Side-chain substitutions in a minibinder against a DUF2004 domain-containing protein

The site on this DUF2004 domain-containing protein posed a mixed chemical problem: a largely helical surface on which exposed nonpolar side chains lay among acidic and polar ones. A binder had to cover the former without leaving the latter stripped of both water and partners.

Target sequence: MINNLSIVENIEEAETQALHFGLDVTGMDPDSVIMKVNEYIVLNAITKPVPETNSIQIELSDILTLRNEITDFIAEYRVLNILAGESKRYIVLCKLEDEHNDSYDLLFYVLDDNNNLELLTADEWPDVEKLYEEQV

Starting binder, 94 residues: NSSEKIKEKQEQFLEILKKLFKKLMEAGMSREELEMLFEMLLNEDVIEEKLAQFGKFAYAVYAFIKMVYFLAKKFGISIEEVVEFLKGVLEEEQ

Predicted complex (target, then binder):
Amino acid sequence: MINNLSIVENIEEAETQALHFGLDVTGMDPDSVIMKVNEYIVLNAITKPVPETNSIQIELSDILTLRNEITDFIAEYRVLNILAGESKRYIVLCKLEDEHNDSYDLLFYVLDDNNNLELLTADEWPDVEKLYEEQV
Amino acid sequence: NSSEKIKEKQEQFLEILKKLFKKLMEAGMSREELEMLFEMLLNEDVIEEKLAQFGKFAYAVYAFIKMVYFLAKKFGISIEEVVEFLKGVLEEEQ
């Protein structure tokens, strides 16, 4: 659900994730779709999103326009929370088009001192999820 | 024939692995980290123990390993063959 990636193993999962990535898989056979989507899942794990505009301040409820540096896919995200950890700040986002759905994925990033987004490390994930549940 | 169709998928898979492996190198994974990745691919038992050593790359490494295990099995390529292929890619970049 969070940036915590799982690979896809069947065509239904792969087609769902292709829509999330903005990938056109029209006319591709199922095995090729599965391979392409898994390629993008791995690429997204090494990619931090980059704001399309220079924003000096990021506040709760802001809408951020973010670009994936590898795919150039651009989407808008709502800032749901900004979490204060012991030494770092974290930002919680959801894709804007999903915010009114019954359920949606939460995206967690480190928010550095320059308001750039960075990836969480594996060690940070459990603590950040706990922090989110405690502060919301 | 089905043998040629499987071979085609194997080639597509290896090309994707080459691209991803190069992206990991471009993202700043060290040679030591890349060699550790080979050890983890060959020995599933050490993955969890060694994953923390990758810092911010840990999730990408885990996803890469899971993809390799799944697709290699699906298309009939041994993990040993994958590791030898990727070692070749690493040496090309030296």

All structures were computed, and each outcome came from comparing predicted interface scores rather than from measurement. Every mutant was built from and compared with the working design, the best binder up to that point. Substitutions refer to the binder, and the target's residues are identified as such.

Mutant 1 carried K9I/F13L/K19L/M67G. In helix 1, Lys9 had formed a salt bridge with target Asp29 and a hydrogen bond with Ser32, while Phe13 and Lys19 grazed target Met35 and Glu39. Met67, in helix 4, lay against target Asn38. The mutant was far inferior by the score and could not be placed reliably. Lost charges or a helix-weakening glycine may have contributed.

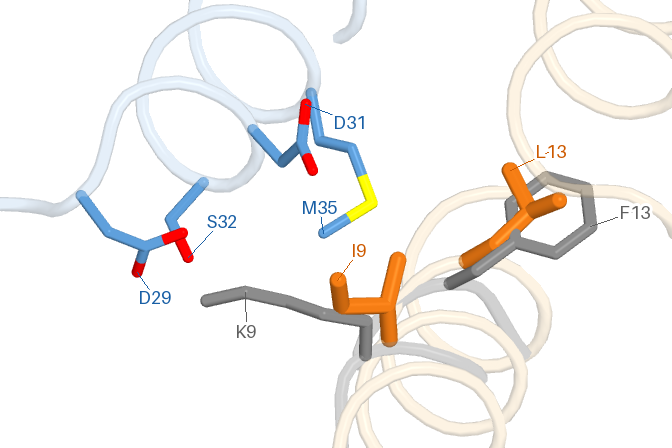
K9I and F13L near target Asp29, Asp31, Ser32 and Met35, with old side chains gray, new ones orange and target residues blue. These views use one predicted model apiece and draw its polar contacts as dashes; only those that persist from model to model count as bonds in the text.

Mutant 2, K9F, replaced only the lysine that contacted target Asp29, Asp31 and Ser32. The score was essentially unchanged. Phe9 rested on target Asp29, Asp31 and Met35, and binder Lys5 took over the salt bridge, probably compensating for the loss.

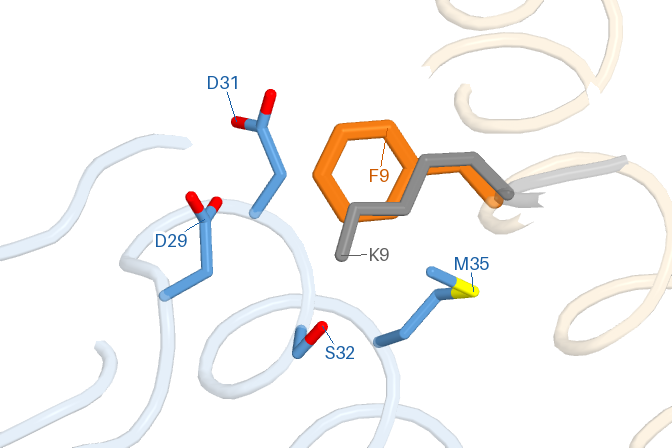
K9F beside target Asp29, Asp31, Ser32 and Met35.

Mutant 3 combined L20R/K23R/A60K. In helix 1, Leu20 had covered target Glu39, Val42 and Leu43, and Lys23 also met Leu43; Ala60, in helix 4, faced target Ala45 and Ile46. By the score, this combination was greatly inferior. No dependable binding mode emerged, plausibly because long, charged side chains suited this nonpolar patch poorly.

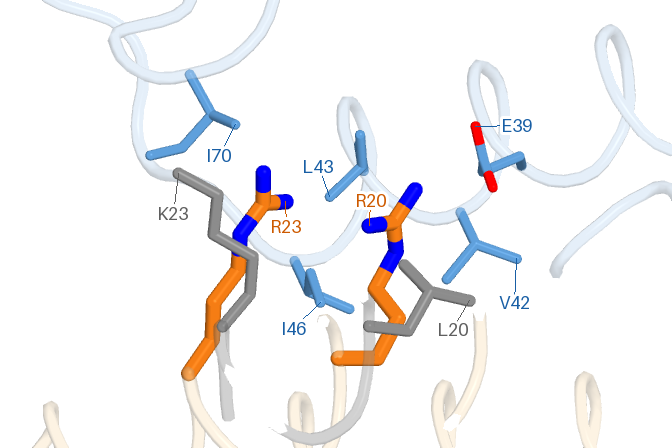
L20R and K23R with target Glu39, Val42, Leu43, Ile46 and Ile70.

Mutant 4, K23Q, altered the lysine lying on target Leu43. It proved superior by the score and became the working design. Gln23 touched both Leu43 and Ile46 of the target, binder Leu20 also reached Ile46, and binder Leu51 and Ala52 met target Ile74 and Asp72. A neutral amide was probably easier than a charge to accommodate beside these hydrocarbons.

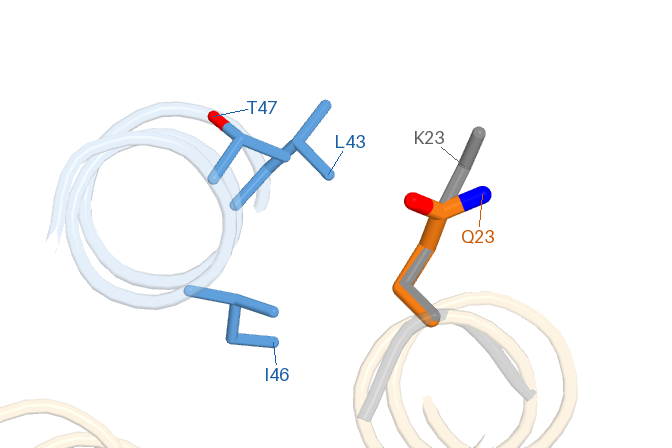
K23Q near target Leu43, Ile46 and Thr47, with the old binder superimposed on the new pose.

Mutant 5, A27F, enlarged a helix 1 residue that had only brushed target Ile46. The result was inferior by the score. Phe27 reached target Ile46 and Ile70, but the binder shifted, separating its Leu20 from target Ile46 and its Gln23 from target Leu43. In this background, the ring apparently cost more packing than it added.

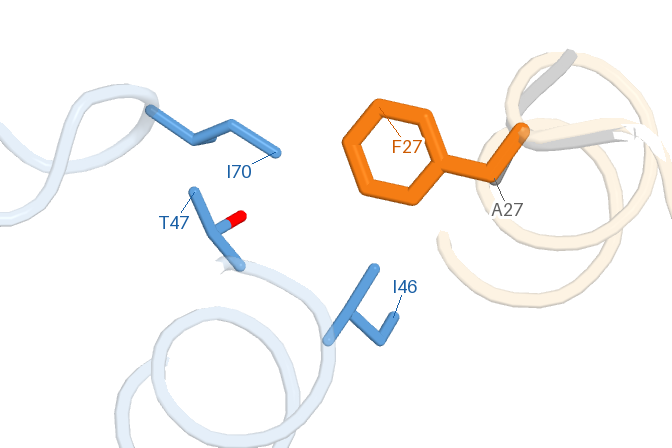
A27F with target Ile46, Thr47 and Ile70, the old binder overlaid on the new pose.

Mutant 6 introduced L20I/A52M/A60L. Leu20 had spanned target Glu39, Val42, Leu43 and Ile46, Ala52 in helix 3 had touched target Asp72, and Ala60 sat on target Ala45 and Ile46. This set was inferior by the score. The binder moved: Ile20 kept only target Val42 and Leu43, Met52 had no stable partner, and Leu60 retained the alanine's contacts. Shape probably mattered as well as hydrophobicity.

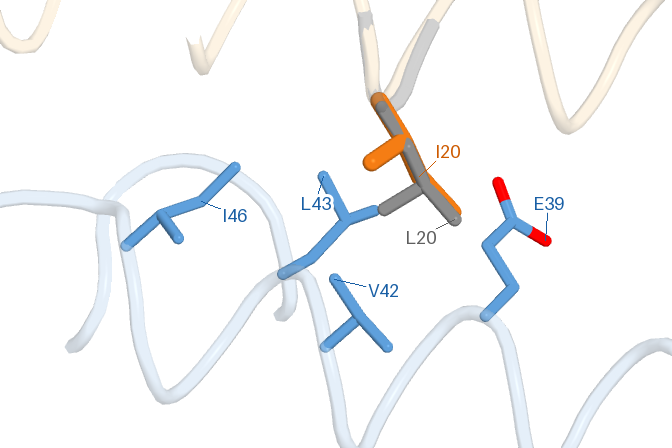
L20I against target Glu39, Val42, Leu43 and Ile46, with the old binder superimposed on the new pose.

Mutant 7 contained F13V/A60I/Y62E/K66R. Phe13 had skimmed target Met35. Along helix 4, Ala60 met target Ala45 and Ile46, Tyr62 met target Thr65, Ile74 and Glu76, and Lys66 lay on target Ile7 while pairing with Glu76. The mutant was markedly inferior by the score. In a shifted pose, Val13 engaged target Met35, but Ile60 kept only target Ile46, Glu62 disengaged and Arg66 formed no salt bridge. Repulsion between Glu62 and target Glu76 may have contributed.

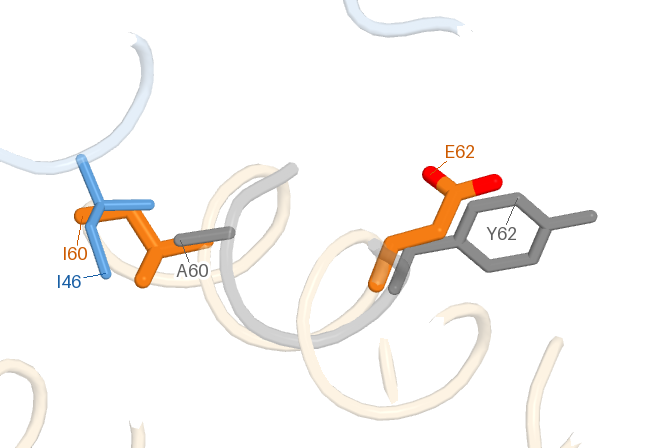
Y62E and A60I with target Ile46, the old binder overlaid on the new pose.

Mutant 8 carried L20E/Y62F/F70E/F75L. Leu20 had covered the patch around target Val42. In helix 4, Tyr62 touched target Thr65, Ile74 and Glu76, Phe70 touched target Ile7 and Glu9, and Phe75 touched target Asp31 and Met35. The score marked it as far inferior, and its placement was uncertain. The new carboxylates would have faced target Glu39 and Glu9, a likely source of repulsion.

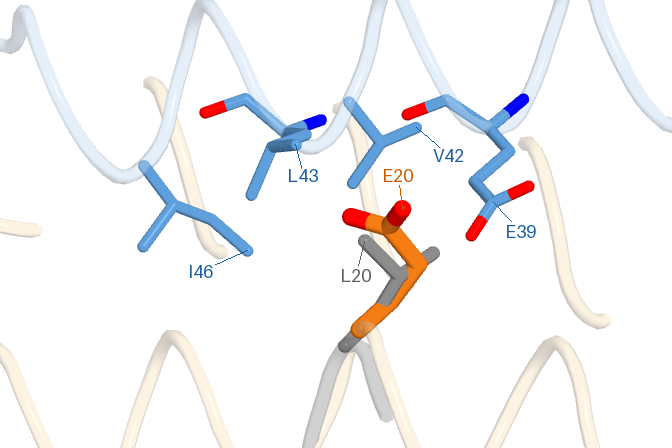
L20E near target Glu39, Val42, Leu43 and Ile46, with the mutant superimposed on the earlier design's pose.

Mutant 9, L71F, changed a helix 4 leucine resting on target Met35. It was inferior by the score. Phe71 additionally reached target Ile34, but the binder moved and lost contacts with target Ile46, Asp72 and Ile74. The ring was probably too bulky for the existing fit.

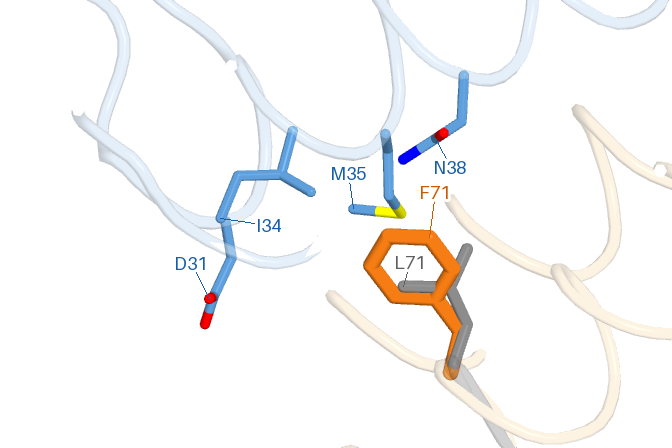
L71F among target Asp31, Ile34, Met35 and Asn38, the old binder overlaid on the new pose.

Mutant 10 combined Q23V/L24V/K66N. Gln23 had touched target Leu43 and Ile46, Leu24 had touched Ile46, and Lys66 had contacted target Ile7 and Glu76. An inferior score followed. The valines kept their partners, whereas Asn66 retained target Ile7 without the salt bridge, and binder Leu20 left target Ile46. Either the shorter side chains or the missing charge could have been responsible.

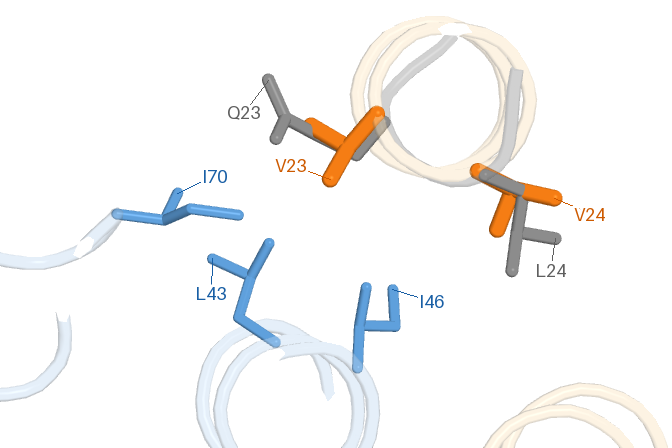
Q23V and L24V near target Leu43, Ile46 and Ile70, with the old binder superimposed on the new pose.

Mutant 11 introduced L24F/A63L/K74R/K87R. Leu24 had rested on target Ile46. In helix 4, Ala63 grazed target Ile7 and Val42, and Lys74 paired with target Asp31; Lys87, in helix 5, had no steady partner. Superior by the score, this mutant became the working design. Leu63 now pressed against target Ser6 and Ile7, Phe24 and Arg74 kept their predecessors' partners, and Arg87 remained unengaged. Better space filling was a plausible cause, although no substitution was tested alone.

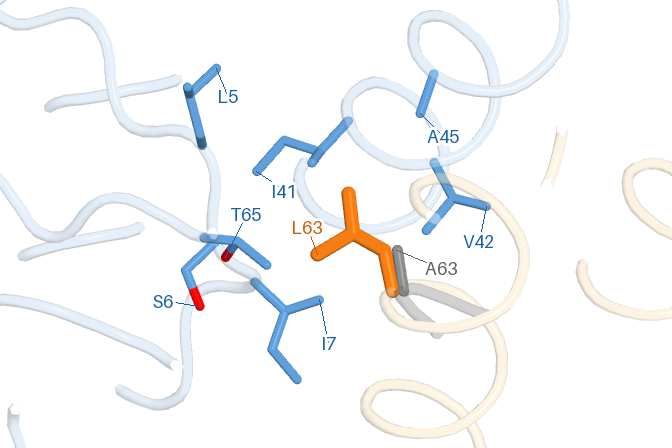
A63L among target Leu5, Ser6, Ile7, Ile41, Val42, Ala45 and Thr65.

Mutant 12 contained E48G/A60Q/F70L/R74F. Glu48, in helix 3, had touched target Phe73, Ala60 faced target Ala45 and Ile46, Phe70 met target Glu9, and Arg74 paired with target Asp31. It was inferior by a wide margin in score. Gln60 hydrogen-bonded to the backbone of target Ala45 and Leu70 stayed on target Glu9, but Gly48 lost contact and Phe74 traded the salt bridge for target Ile34. The losses, perhaps with crowding at position 60, seemed to outweigh the gains.

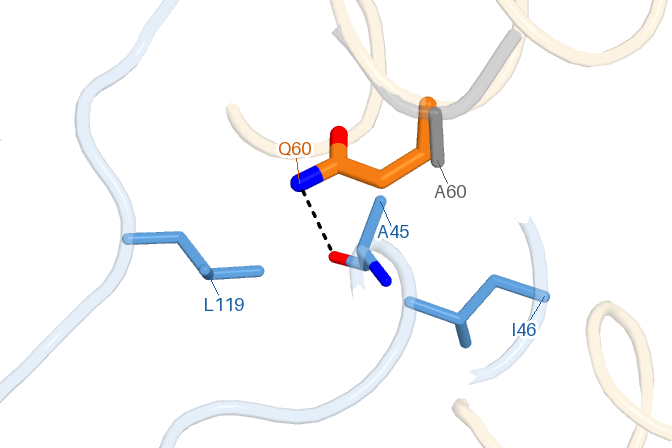
A60Q beside target Ala45, Ile46 and Leu119, the old binder overlaid on the new pose.

Mutant 13 carried E48Y/L63I/F64M. Glu48 had met target Phe73, Leu63 had met target Ser6 and Ile7, and Phe64, in helix 4, lay on target Val42. By the score it was inferior. Met64 kept that contact, but Tyr48 found no lasting partner and Ile63 only skimmed its surroundings, suggesting looser packing.

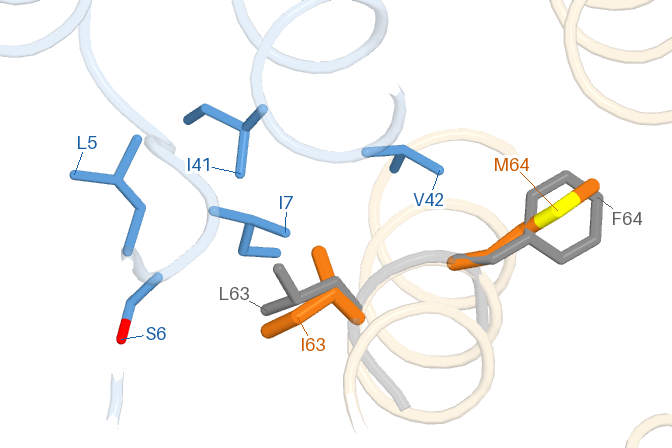
L63I and F64M near target Leu5, Ser6, Ile7, Ile41 and Val42, with the old binder superimposed on the new pose.

Mutant 14, L71V, shortened the leucine on target Met35. The score barely moved. Val71 still touched the methionine, and binder Phe13 engaged it as binder Gln12 withdrew. A smaller aliphatic residue was apparently tolerated where a ring had not been.

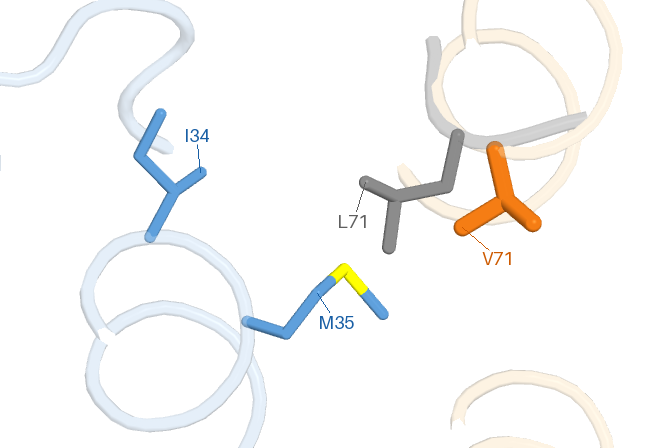
L71V beside target Ile34 and Met35.

Mutant 15 combined Q12L/F13M/R74K. In helix 1, Gln12 had hydrogen-bonded to target Ser32 and lain on Met35, which Phe13 grazed; Arg74 paired with target Asp31. This mutant was comparable by the score. Leu12 gave up the hydrogen bond but stayed on target Met35, Met13 remained marginal, and Lys74 preserved the salt bridge. The retained packing and charge probably sufficed.

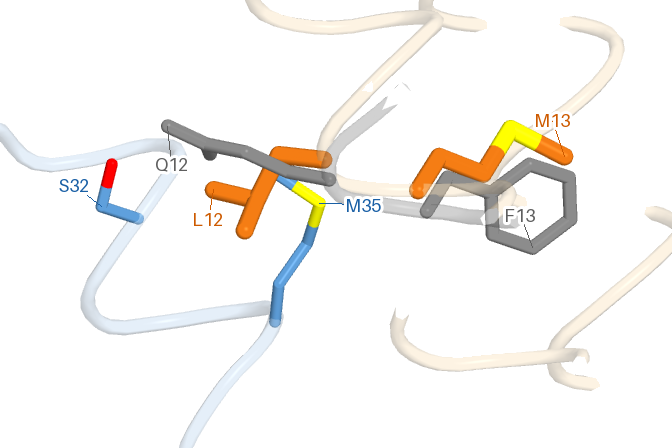
Q12L and F13M with target Ser32 and Met35.

Mutant 16, L20Q, replaced the leucine spanning target Glu39, Val42, Leu43 and Ile46. It emerged inferior by the score. Gln20 hydrogen-bonded to the backbone of target Glu39 but no longer reached Leu43 or Ile46. The polar bond apparently did not repay the lost nonpolar coverage.

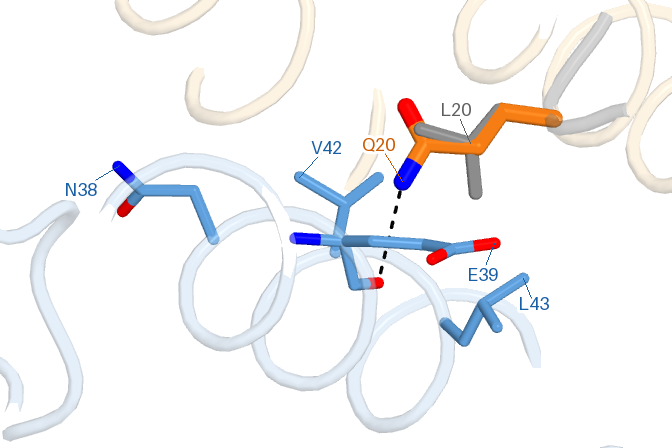
L20Q near target Asn38, Glu39, Val42 and Leu43, the old binder overlaid on the new pose.

Mutant 17 introduced S3E/K5Y/K19R in helix 1. Ser3 and Lys5 had lacked steady partners, and Lys19 had brushed target Glu39. The score showed it to be superior, and it became the working design. Tyr5 hydrogen-bonded to target Asp29 and Asp31, Arg19 formed a salt bridge with target Glu39, and Glu3 stayed unengaged. Supplying donors to these acids probably helped, though the individual contributions were unresolved.

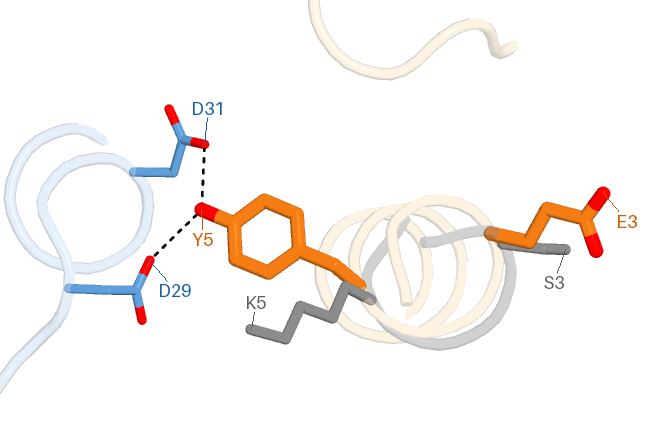
K5Y and S3E with target Asp29 and Asp31, the old binder superimposed on the new pose.

Mutant 18 applied A27F to this later background, where Ala27 still grazed target Ile46. The two designs scored about equally. Phe27 lay on target Ile46 and Thr47 without displacing the binder, so the ring's earlier cost seemed to depend on context. The contacts did not explain why the added packing brought no benefit.

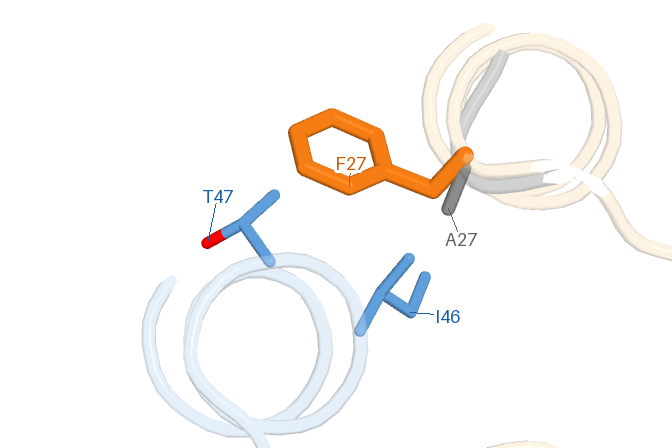
A27F beside target Ile46 and Thr47, the old binder overlaid on the new pose.

Mutant 19, V68T, changed a helix 4 residue with no stable target contact. The score was effectively the same. Thr68 also stayed clear of the target, and its similar size probably left the binder undisturbed.

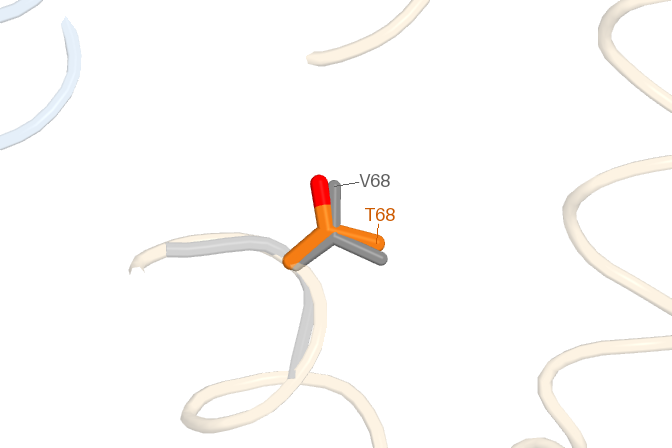
V68T, with the old binder superimposed on the new pose and no target residue near enough to draw.

Mutant 17 was the best design overall, carrying S3E/K5Y/K19R/K23Q/L24F/A63L/K74R/K87R. It was far superior to the starting binder by the score, and its interface was predicted with confidence.

Final binder: NSEEYIKEKQEQFLEILKRLFKQFMEAGMSREELEMLFEMLLNEDVIEEKLAQFGKFAYAVYLFIKMVYFLAKRFGISIEEVVEFLRGVLEEEQ

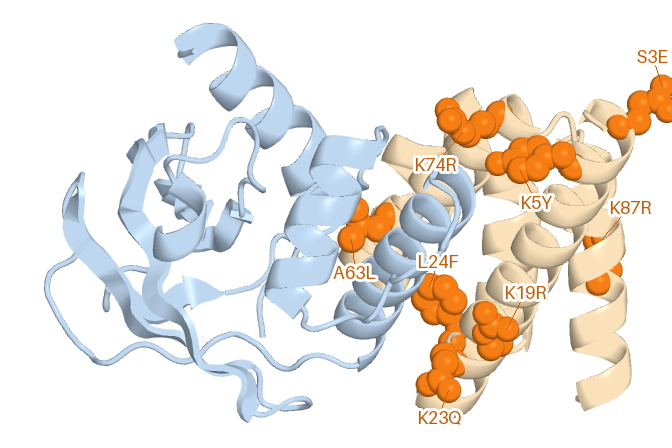
The final complex, with the target pale blue, the binder pale orange and side chains differing from the start shown as orange spheres.

The predictions favored nonpolar packing from binder helices 1 and 4, bordered by polar partners. Ile16, Leu71 and Phe75 covered target Met35, while Leu20, Phe24, Ala60, Phe64 and Met67 covered the patch formed by target Val42, Leu43, Ala45 and Ile46. Position 20 favored leucine, position 23 glutamine over lysine, and position 71 leucine or valine. Around this core, the preferred design offered hydrogen-bond donors and cations: Tyr5, Lys9 and Arg74 for target Asp29 and Asp31, Arg19 for target Glu39, and Tyr59 and Lys66 for the target's N-terminal loop.

The predictions disfavored glutamine at position 20 and phenylalanine at 71. On weaker evidence, drawn only from combined substitutions, they also argued against a charge at 20, any enlargement of Ala60, and acidic residues facing the target's own acids.